# A nanobody against an IclR-ED domain-containing protein

Our target is an IclR-ED domain-containing protein from unclassified Acidobacteriota.

Target sequence: MGSRAIDGLDLRGRARPYLDRLQDKFGETVFFCILDEGQVFYVEKVESQRSVRTACTVGSRAPAYCTAVGKAMLAELPDAEVNKIIHRWKLKPVTRNTITTASALKDELKAARTRGYAIDDEEKEEGLRCVGAAVRSHSGKLAAAMSISGPAFRMTKERVPEIGQAVMRAANELSAELGYEGRPLEVVRKAAGQSGLRSEPGESRPFFRAQ

Starting nanobody, numbered sequentially: QVQLVESGGGLVQAGDSLRLSCAASGRTVSDYIMAWFRQAPGKEREFVAAISKGSSLIYYADSVRGRFTISKDNAKNTVNLRMNSLKSEDTAIYYCAATTGRFYRNVTNPGEYDYWGQGTQVTVSS

Co-folded model of the target and the binder:
């Protein structure tokens, strides 16, 4: 992250039009985040105008392993770096859906990388569903992530593929604006597949039945 | 078995700010959806705001949106309501409530809440 994180004002300004378009299209809160000291750090948001909404404060932190933006960013890191983050912050259970083992998290990160977006399926908070995608700088390094976040009764599993494609497209367009050329949308589309060879939304991880 | 005690009510002028606090004991506020309701004389108890167990989801009544802020303080085991730009129609007894249910549209129904405080009076004079 280096000096690019210190230049976050420029990155925030460049991101804002993409965040606005996502919020306009889906009506849910849109976040823009960086990974700082192994945690998600919220640097910008476009807040939903709806009565029930996601409430994260700009400037606050959240765990990476159970957030959509966090998993989207972790999926772009080398395995050794992910291991350091797991060791430092642990994989504490927060809900019955939280991923709590390193092997299960790494499987989910691989799925997110192939799919092009990550899903928080009520893992941070019961009743919350989020979709996030990573942004890369011209050097190909992780720069940030953006997400759409809302209550699960609006952010339904059936809507996740449409929302995921939109977030991924916005993140990839911002990455291209920053000069990144390493993962064109065609390559990501072929690897992730749209024609029925892909994982279904909501099938990304096992979890136990609620008591 | 969670016990809730509200504080911070009082008499204020229109336009003033006030902060209510609801202290929980017996259990932690992070185990519950926490809400504020209010009841003006002669009226039904009405929903003000709710916050999810992990604080990631918030719901405000339209009449208070933009003026009131609900938050949790896990270290003090409280739920708080910061009330800005108070109006005479905000005059009511304010009640803290808790439930272990799912954060859904029905969090506005008083019947969804198992635990209630005794209330704190807020009076806004014009």
């Amino acid at each position: 992250m280096g000096s690019r994180a210190i230049d976050g004002l420029d990155l925030r300004g460049r991101a804002r039009p993409y965040l606005d378009r996502l919020q306009d299209k889906f009506g849910e809160t849109v976040f823009f985040c960086i990974l700082d000291e192994g945690q998600v750090f919220y640097v910008e948001k476009v807040e939903s105008q709806r009565s029930v909404r996601t409430a994260c404060t700009v400037g606050s932190r959240a765990p990476a392993y159970c957030t959509a933006v966090g998993k989207a960013m972790l999926a772009e890191l080398p395995d050794a770096e992910v291991n350091k983050i797991i060791h430092r912050w642990k994989l504490k259970p927060v809900t019955r859906n939280t991923i709590t083992t390193a092997s299960a998290l790494k499987d989910e990160l691989k799925a997110a990388r192939t799919r092009g977006y990550a899903i928080d399926d009520e893992e941070k908070e019961e009743g919350l569903r989020c979709v996030g995608a990573a942004v890369r700088s011209h050097s190909g390094k992780l720069a940030a992530a953006m997400s759409i976040s809302g209550p699960a009764f609006r952010m339904t599993k059936e809507r996740v593929p449409e929302i995921g494609q939109a977030v991924m497209r916005a993140a990839n367009e911002l990455s291209a604006e920053l000069g990144y050329e390493g993962r064109p949308l065609e390559v990501v589309r072929k690897a992730a597949g749209q024609s029925g060879l892909r994982s279904e939304p909501g099938e990304s991880r096992p979890f136990f039945r609620a008591q | 078995q969670v016990q809730l005690v509200e504080s911070g009510g009082g008499l204020v002028q229109a336009g003033d700010s006030l902060r209510l606090s609801c202290a929980a004991s017996g259990r932690t506020v992070s185990d519950y959806i926490m809400a504020w309701f209010r009841q003006a004389p002669g009226k039904e108890r009405e929903f003000v705001a709710a916050i999810s167990k992990g604080s990631s989801l918030i719901y405000y009544a339209d009449s208070v949106r933009g003026r009131f802020t609900i938050s949790k303080d896990n270290a003090k085991n409280t739920v708080n309501l910061r009330m800005n730009s108070l109006k005479s129609e905000d005059t009511a007894i304010y009640y803290c409530a808790a439930t272990t249910g799912r954060f859904y549209r029905n969090v506005t129904n008083p019947g969804e809440y198992d635990y209630w405080g005794q209330g704190t009076q807020v009076t806004v004079s014009s």

Every structure and binding outcome here is computed, not measured.

## p.Lys53Arg/p.Leu57Ile/p.Tyr59Phe

This variant is predicted to bind worse than its parent, our starting nanobody. All three substitutions sit in CDR2 and look conservative. Phe59 does keep its contacts with target Ser51 and Val52. But arginine at 53 loses the salt bridge to target Glu126, and Ile57, branching closer to the backbone than leucine, no longer reaches target Pro151. Either loss could matter.

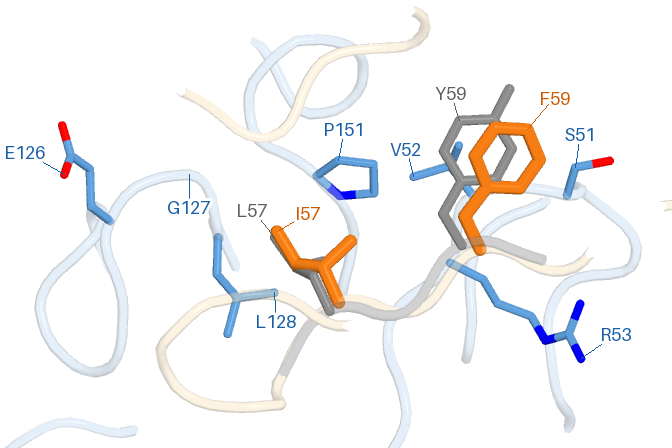
Here are p.Leu57Ile and p.Tyr59Phe, old side chains gray and new ones orange, with target residues including Ser51, Val52 and Pro151 in blue. Dashes in these pictures mark polar contacts in a single prediction; only those that persist from model to model count as bonds in the text.

## p.Ser55Met/p.Leu57Pro/p.Tyr104Ile

Next to the parent, this design is expected to bind far worse. It has no reliable placement on the target, so we can only ask what it disturbs. Ser55 made a backbone hydrogen bond to target Glu125, and Tyr104 lay against target Phe153. Proline at 57 removes a backbone NH and may distort CDR2.

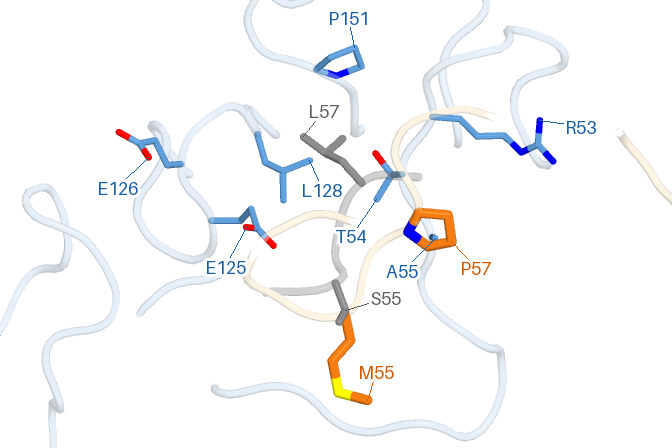
The variant is laid onto the parent's pose, showing p.Leu57Pro and p.Ser55Met near target Glu125, Leu128 and Pro151.

## p.Ser56Leu/p.Tyr104Ser/p.Arg105Lys

Against the parent, this trio likely wins on predicted binding, and we carry it forward. Look at position 56 in CDR2. Leucine gives up serine's side-chain hydrogen bonds but keeps the backbone bonds to target Ala55 and Glu125, and it nestles against target Lys124, Glu125 and Leu128. Even charged residues have greasy stems, which plausibly suit a leucine.

In CDR3, Lys105 still rests on target Phe153, Ser104 only grazes it, and Phe103 loses contact with target Val52. Leu56 is the tempting explanation, but it isn't tested alone.

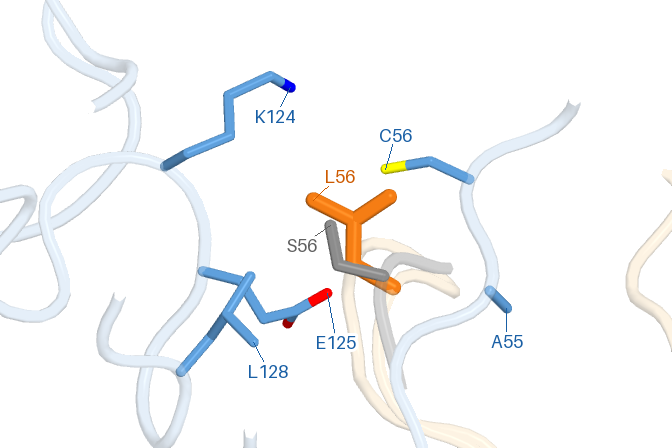
We see p.Ser56Leu among target Ala55, Lys124, Glu125 and Leu128.

## p.Ser52Leu/p.Ser55Asp/p.Arg102Val

Against the new parent, this variant loses heavily on predicted affinity, and its pose is uncertain. Leucine cannot reproduce the Ser52 hydrogen bond to target Glu125, and Asp55 would bring negative charge toward that same glutamate. Valine also rules out the salt bridge from Arg102 in CDR3 to target Glu122.

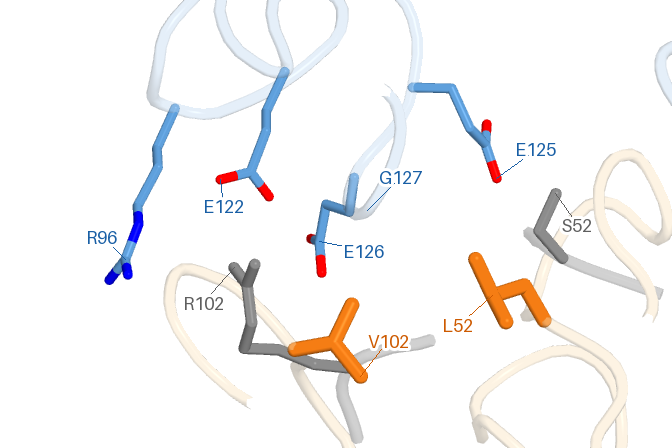
This view shows p.Arg102Val and p.Ser52Leu with target Arg96, Glu122 and Glu125.

## p.Thr100Ser/p.Asn106Asp/p.Thr108Asn

The expected effect on affinity is beneficial, and this design becomes the parent. Yet none of these CDR3 positions touches the target consistently, before or after. What we do see is Phe103 returning to target Val52. Perhaps the loop settles differently, but the contacts don't tell us which substitution helps.

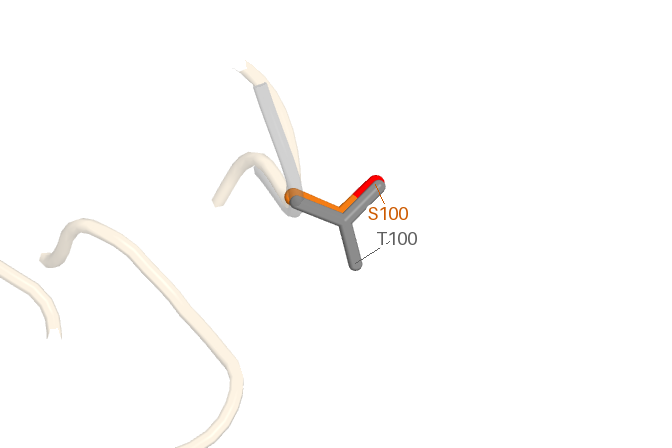
Here is p.Thr100Ser, with no target residue close enough to draw.

## p.Leu57Thr/p.Phe103Glu/p.Ser104Met

This variant is predicted to bind far worse. Thr57 trades leucine's contacts with target Gly127, Leu128 and Pro151 for hydrogen bonding to target Glu125. Glu103 leaves target Val52, and Met104 merely brushes that valine and target Phe153. Binder Tyr60 also loses its backbone bond to target Ser51. New polar contacts, including a salt bridge from Arg102 to target Glu126, apparently cannot repay the lost hydrophobic fit.

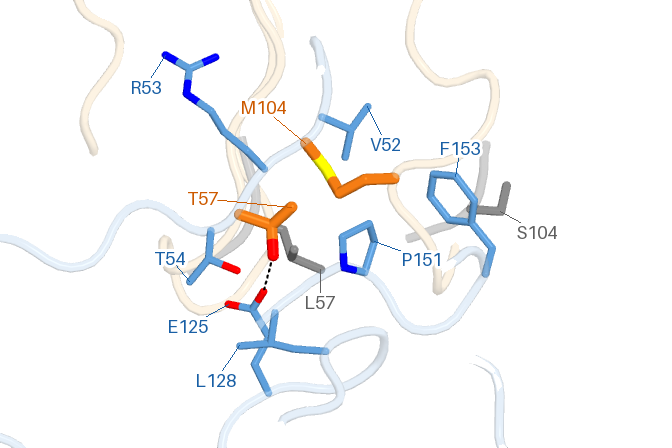
We see p.Leu57Thr and p.Ser104Met with target Val52, Glu125, Pro151 and Phe153.

## p.Leu57Phe/p.Phe103Tyr/p.Lys105Glu

Next to the parent, modelled binding is much weaker, with no dependable pose. Phenylalanine is hydrophobic, but may be too bulky for the space Leu57 fills. Tyr103 adds a hydroxyl to the ring that met target Val52, and Glu105 reverses a charge beside target Phe153. We cannot separate their effects.

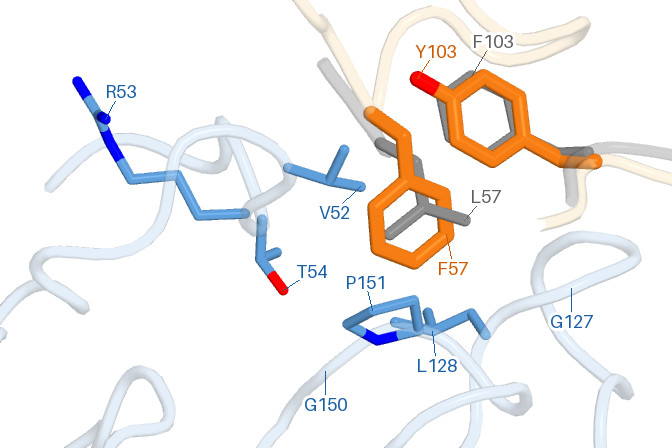
Here p.Leu57Phe and p.Phe103Tyr appear with target Val52, Leu128 and Pro151.

## p.Ser52Arg/p.Lys53Gly/p.Ser55Asp

Against the parent, this combination likely loses badly on computed binding, and it cannot be placed with confidence. Arginine might seem a natural partner for target Glu125, but Ser52 already sits close against it, probably leaving little room. Meanwhile Gly53 cannot bridge to target Glu126, and Asp55 again risks repulsion.

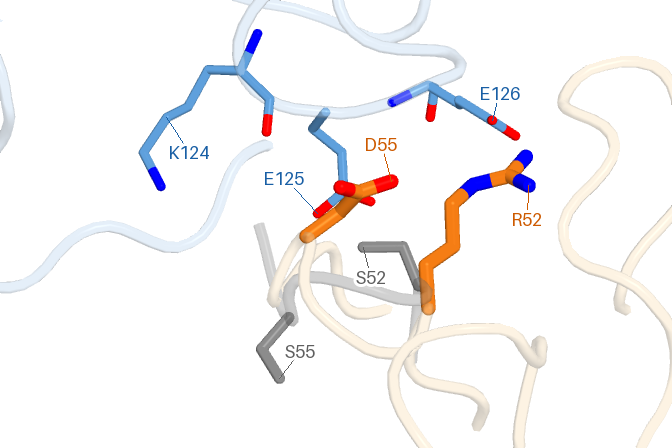
Laid onto the parent's pose, p.Ser55Asp and p.Ser52Arg appear beside target Lys124, Glu125 and Glu126.

## p.Ser52Arg/p.Leu57Glu/p.Ile58Gln

This variant loses by a wide margin on predicted affinity, again without a trustworthy pose. Besides enlarging position 52, it makes two hydrophobic CDR2 residues polar. Glu57 would put a charge against target Leu128 and Pro151, and Gln58 replaces the isoleucine that rested on target Ala55.

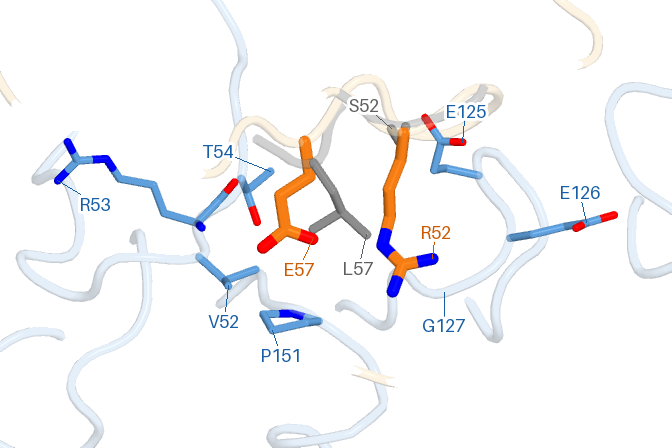
Laid onto the parent's pose, p.Leu57Glu and p.Ser52Arg appear with target Glu125, Gly127 and Pro151.

## p.Lys53Arg/p.Leu57Phe/p.Asp106Gly

The expected effect on affinity is strongly detrimental, and the binding position is unresolved. We have met two of these substitutions before: Arg53 lost the salt bridge to target Glu126, and Phe57 appeared in another design without a settled pose. Gly106 replaces a residue with no lasting target contact, though it could loosen CDR3.

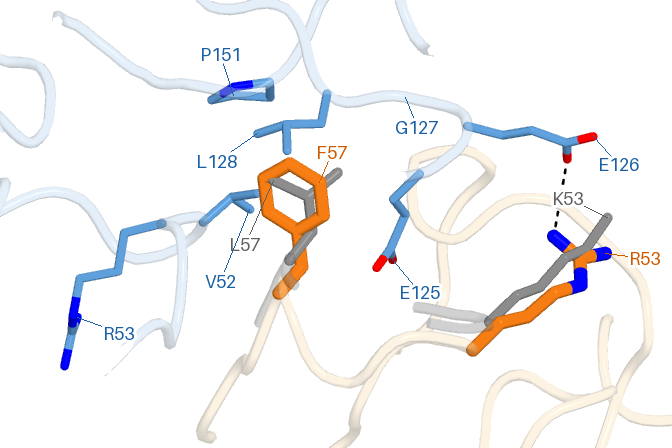
This view shows p.Leu57Phe and p.Lys53Arg with target Glu126, Leu128 and Pro151.

## p.Arg102Phe/p.Ser104Gly/p.Lys105Asn

This variant is predicted to bind worse than the parent. Gly104 skims target Phe153 much as serine did, and Asn105 still leans on it. The clear change is at 102, where phenylalanine loses the salt bridge to target Glu122 and finds no stable partner instead. That is the likeliest cost.

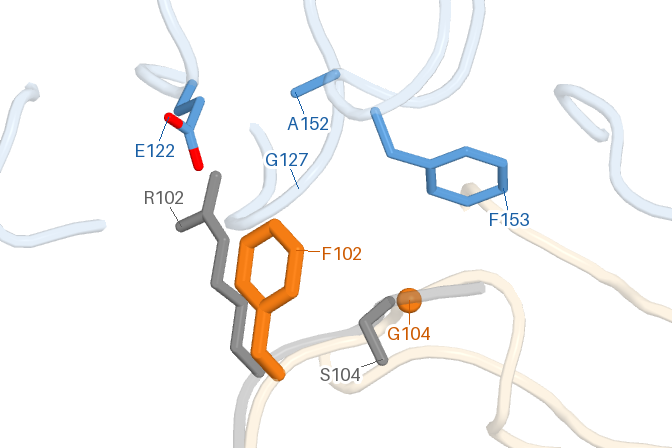
Here are p.Arg102Phe and p.Ser104Gly with target Glu122 and Phe153.

## p.Ser52Trp/p.Lys53Arg/p.Ile58Met

Next to the parent, this design is expected to bind far worse, and no convincing pose emerges. Notice the pattern at 52: leucine, arginine and tryptophan differ in chemistry, but all are larger than serine. Crowding against target Glu125 is a reasonable inference, although Arg53 and the flexible Met58 may contribute.

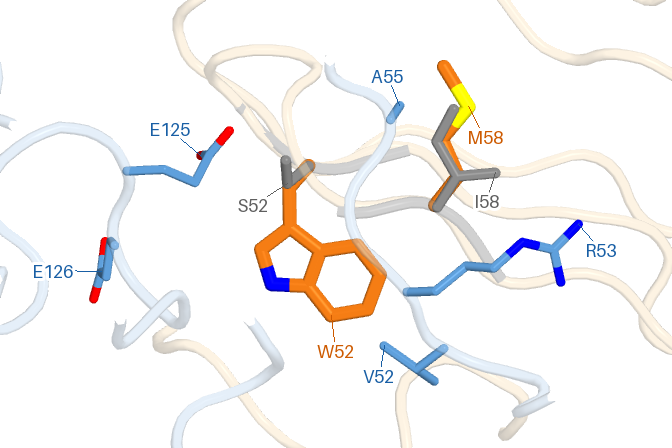
We see p.Ile58Met and p.Ser52Trp with target Ala55, Glu125 and Glu126.

## p.Gly54Asn/p.Leu56Lys/p.Tyr59Glu

Against the parent, this trio likely loses on predicted binding, even though it adds hydrogen bonds. Asn54 bonds to the backbone of target Lys124, Lys56 makes a backbone bond to target Thr54, and Glu59 bonds to target Ser51. But position 56 lets go of target Leu128, and binder Tyr60 loses its backbone pairing with target Ser51. Exposed hydrogen bonds compete with water, so they may offer little compensation.

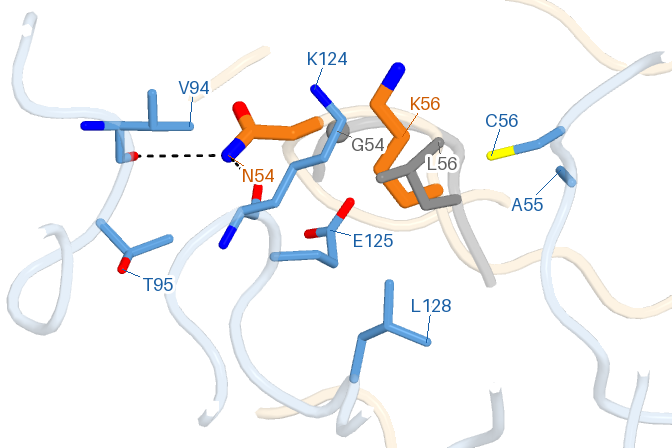
Here p.Leu56Lys and p.Gly54Asn appear with target Lys124, Glu125 and Leu128.

## p.Ile58Val/p.Gly101Arg/p.Lys105Glu

Against the parent, this variant roughly ties on predicted affinity, so we keep the parent. Val58 preserves both the backbone bond to target Arg53 and the contact with target Ala55. Arg101 only just reaches target Glu126. Glu105 lies against target Phe153 as lysine did, suggesting that this contact doesn't depend on charge.

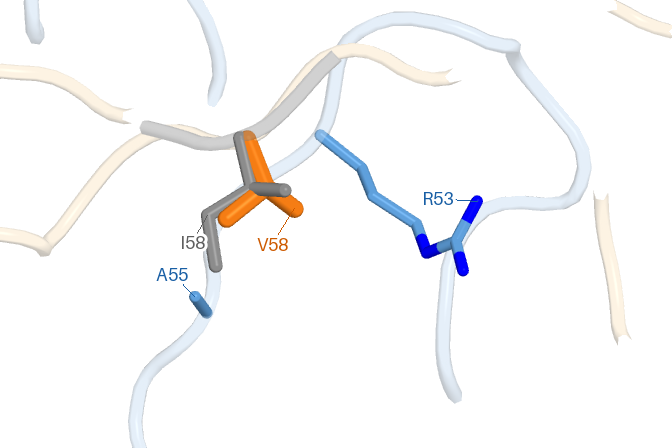
This view shows p.Ile58Val beside target Arg53 and Ala55.

## p.Leu56Ser/p.Arg102Gly/p.Lys105Gly

The expected effect on affinity is detrimental. Serine at 56 recovers its hydrogen bonds to target Lys124 and Glu125 but gives up target Leu128, and binder Tyr60 again loses its backbone bond. The glycines remove the salt bridge to target Glu122 and most of the contact with target Phe153. This fits a preference for Leu56, without isolating it.

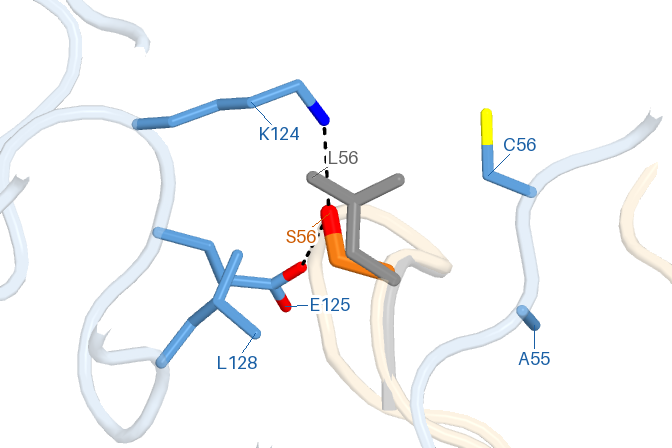
Here is p.Leu56Ser among target Ala55, Lys124, Glu125 and Leu128.

## What this target wants

Our best design carries p.Ser56Leu/p.Thr100Ser/p.Tyr104Ser/p.Arg105Lys/p.Asn106Asp/p.Thr108Asn. It is predicted to bind far better than the starting nanobody, with a confidently modelled interface.

Final sequence: QVQLVESGGGLVQAGDSLRLSCAASGRTVSDYIMAWFRQAPGKEREFVAAISKGSLLIYYADSVRGRFTISKDNAKNTVNLRMNSLKSEDTAIYYCAATSGRFSKDVNNPGEYDYWGQGTQVTVSS

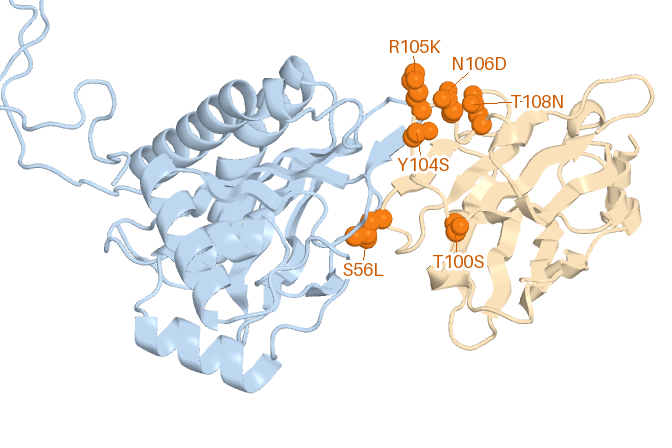
The whole final complex shows the target in pale blue and the binder in pale orange, with side chains that differ from the start as orange spheres.

So what do the predictions favor? Remember that substitutions always come in groups, so these preferences are inferences. CDR2 carries most of the interface. Small residues at 52, 54 and 55 hydrogen-bond to target Glu125, while Lys53 pairs with target Glu126. Leucines at 56 and 57 cover the patch around target Leu128, and every design replacing either one fares worse. Position 58 takes isoleucine or valine, and Tyr59 lies against target Ser51 and Val52, with backbone bonds from 56, 58 and 60 securing this stretch.

In CDR3, the predictions favor Arg102 for target Glu122, Phe103 for target Val52, and a side chain at 105 long enough to reach target Phe153, apparently of either charge. They argue against bulk at 52, acid at 55, and trading hydrophobic contact for extra hydrogen bonds.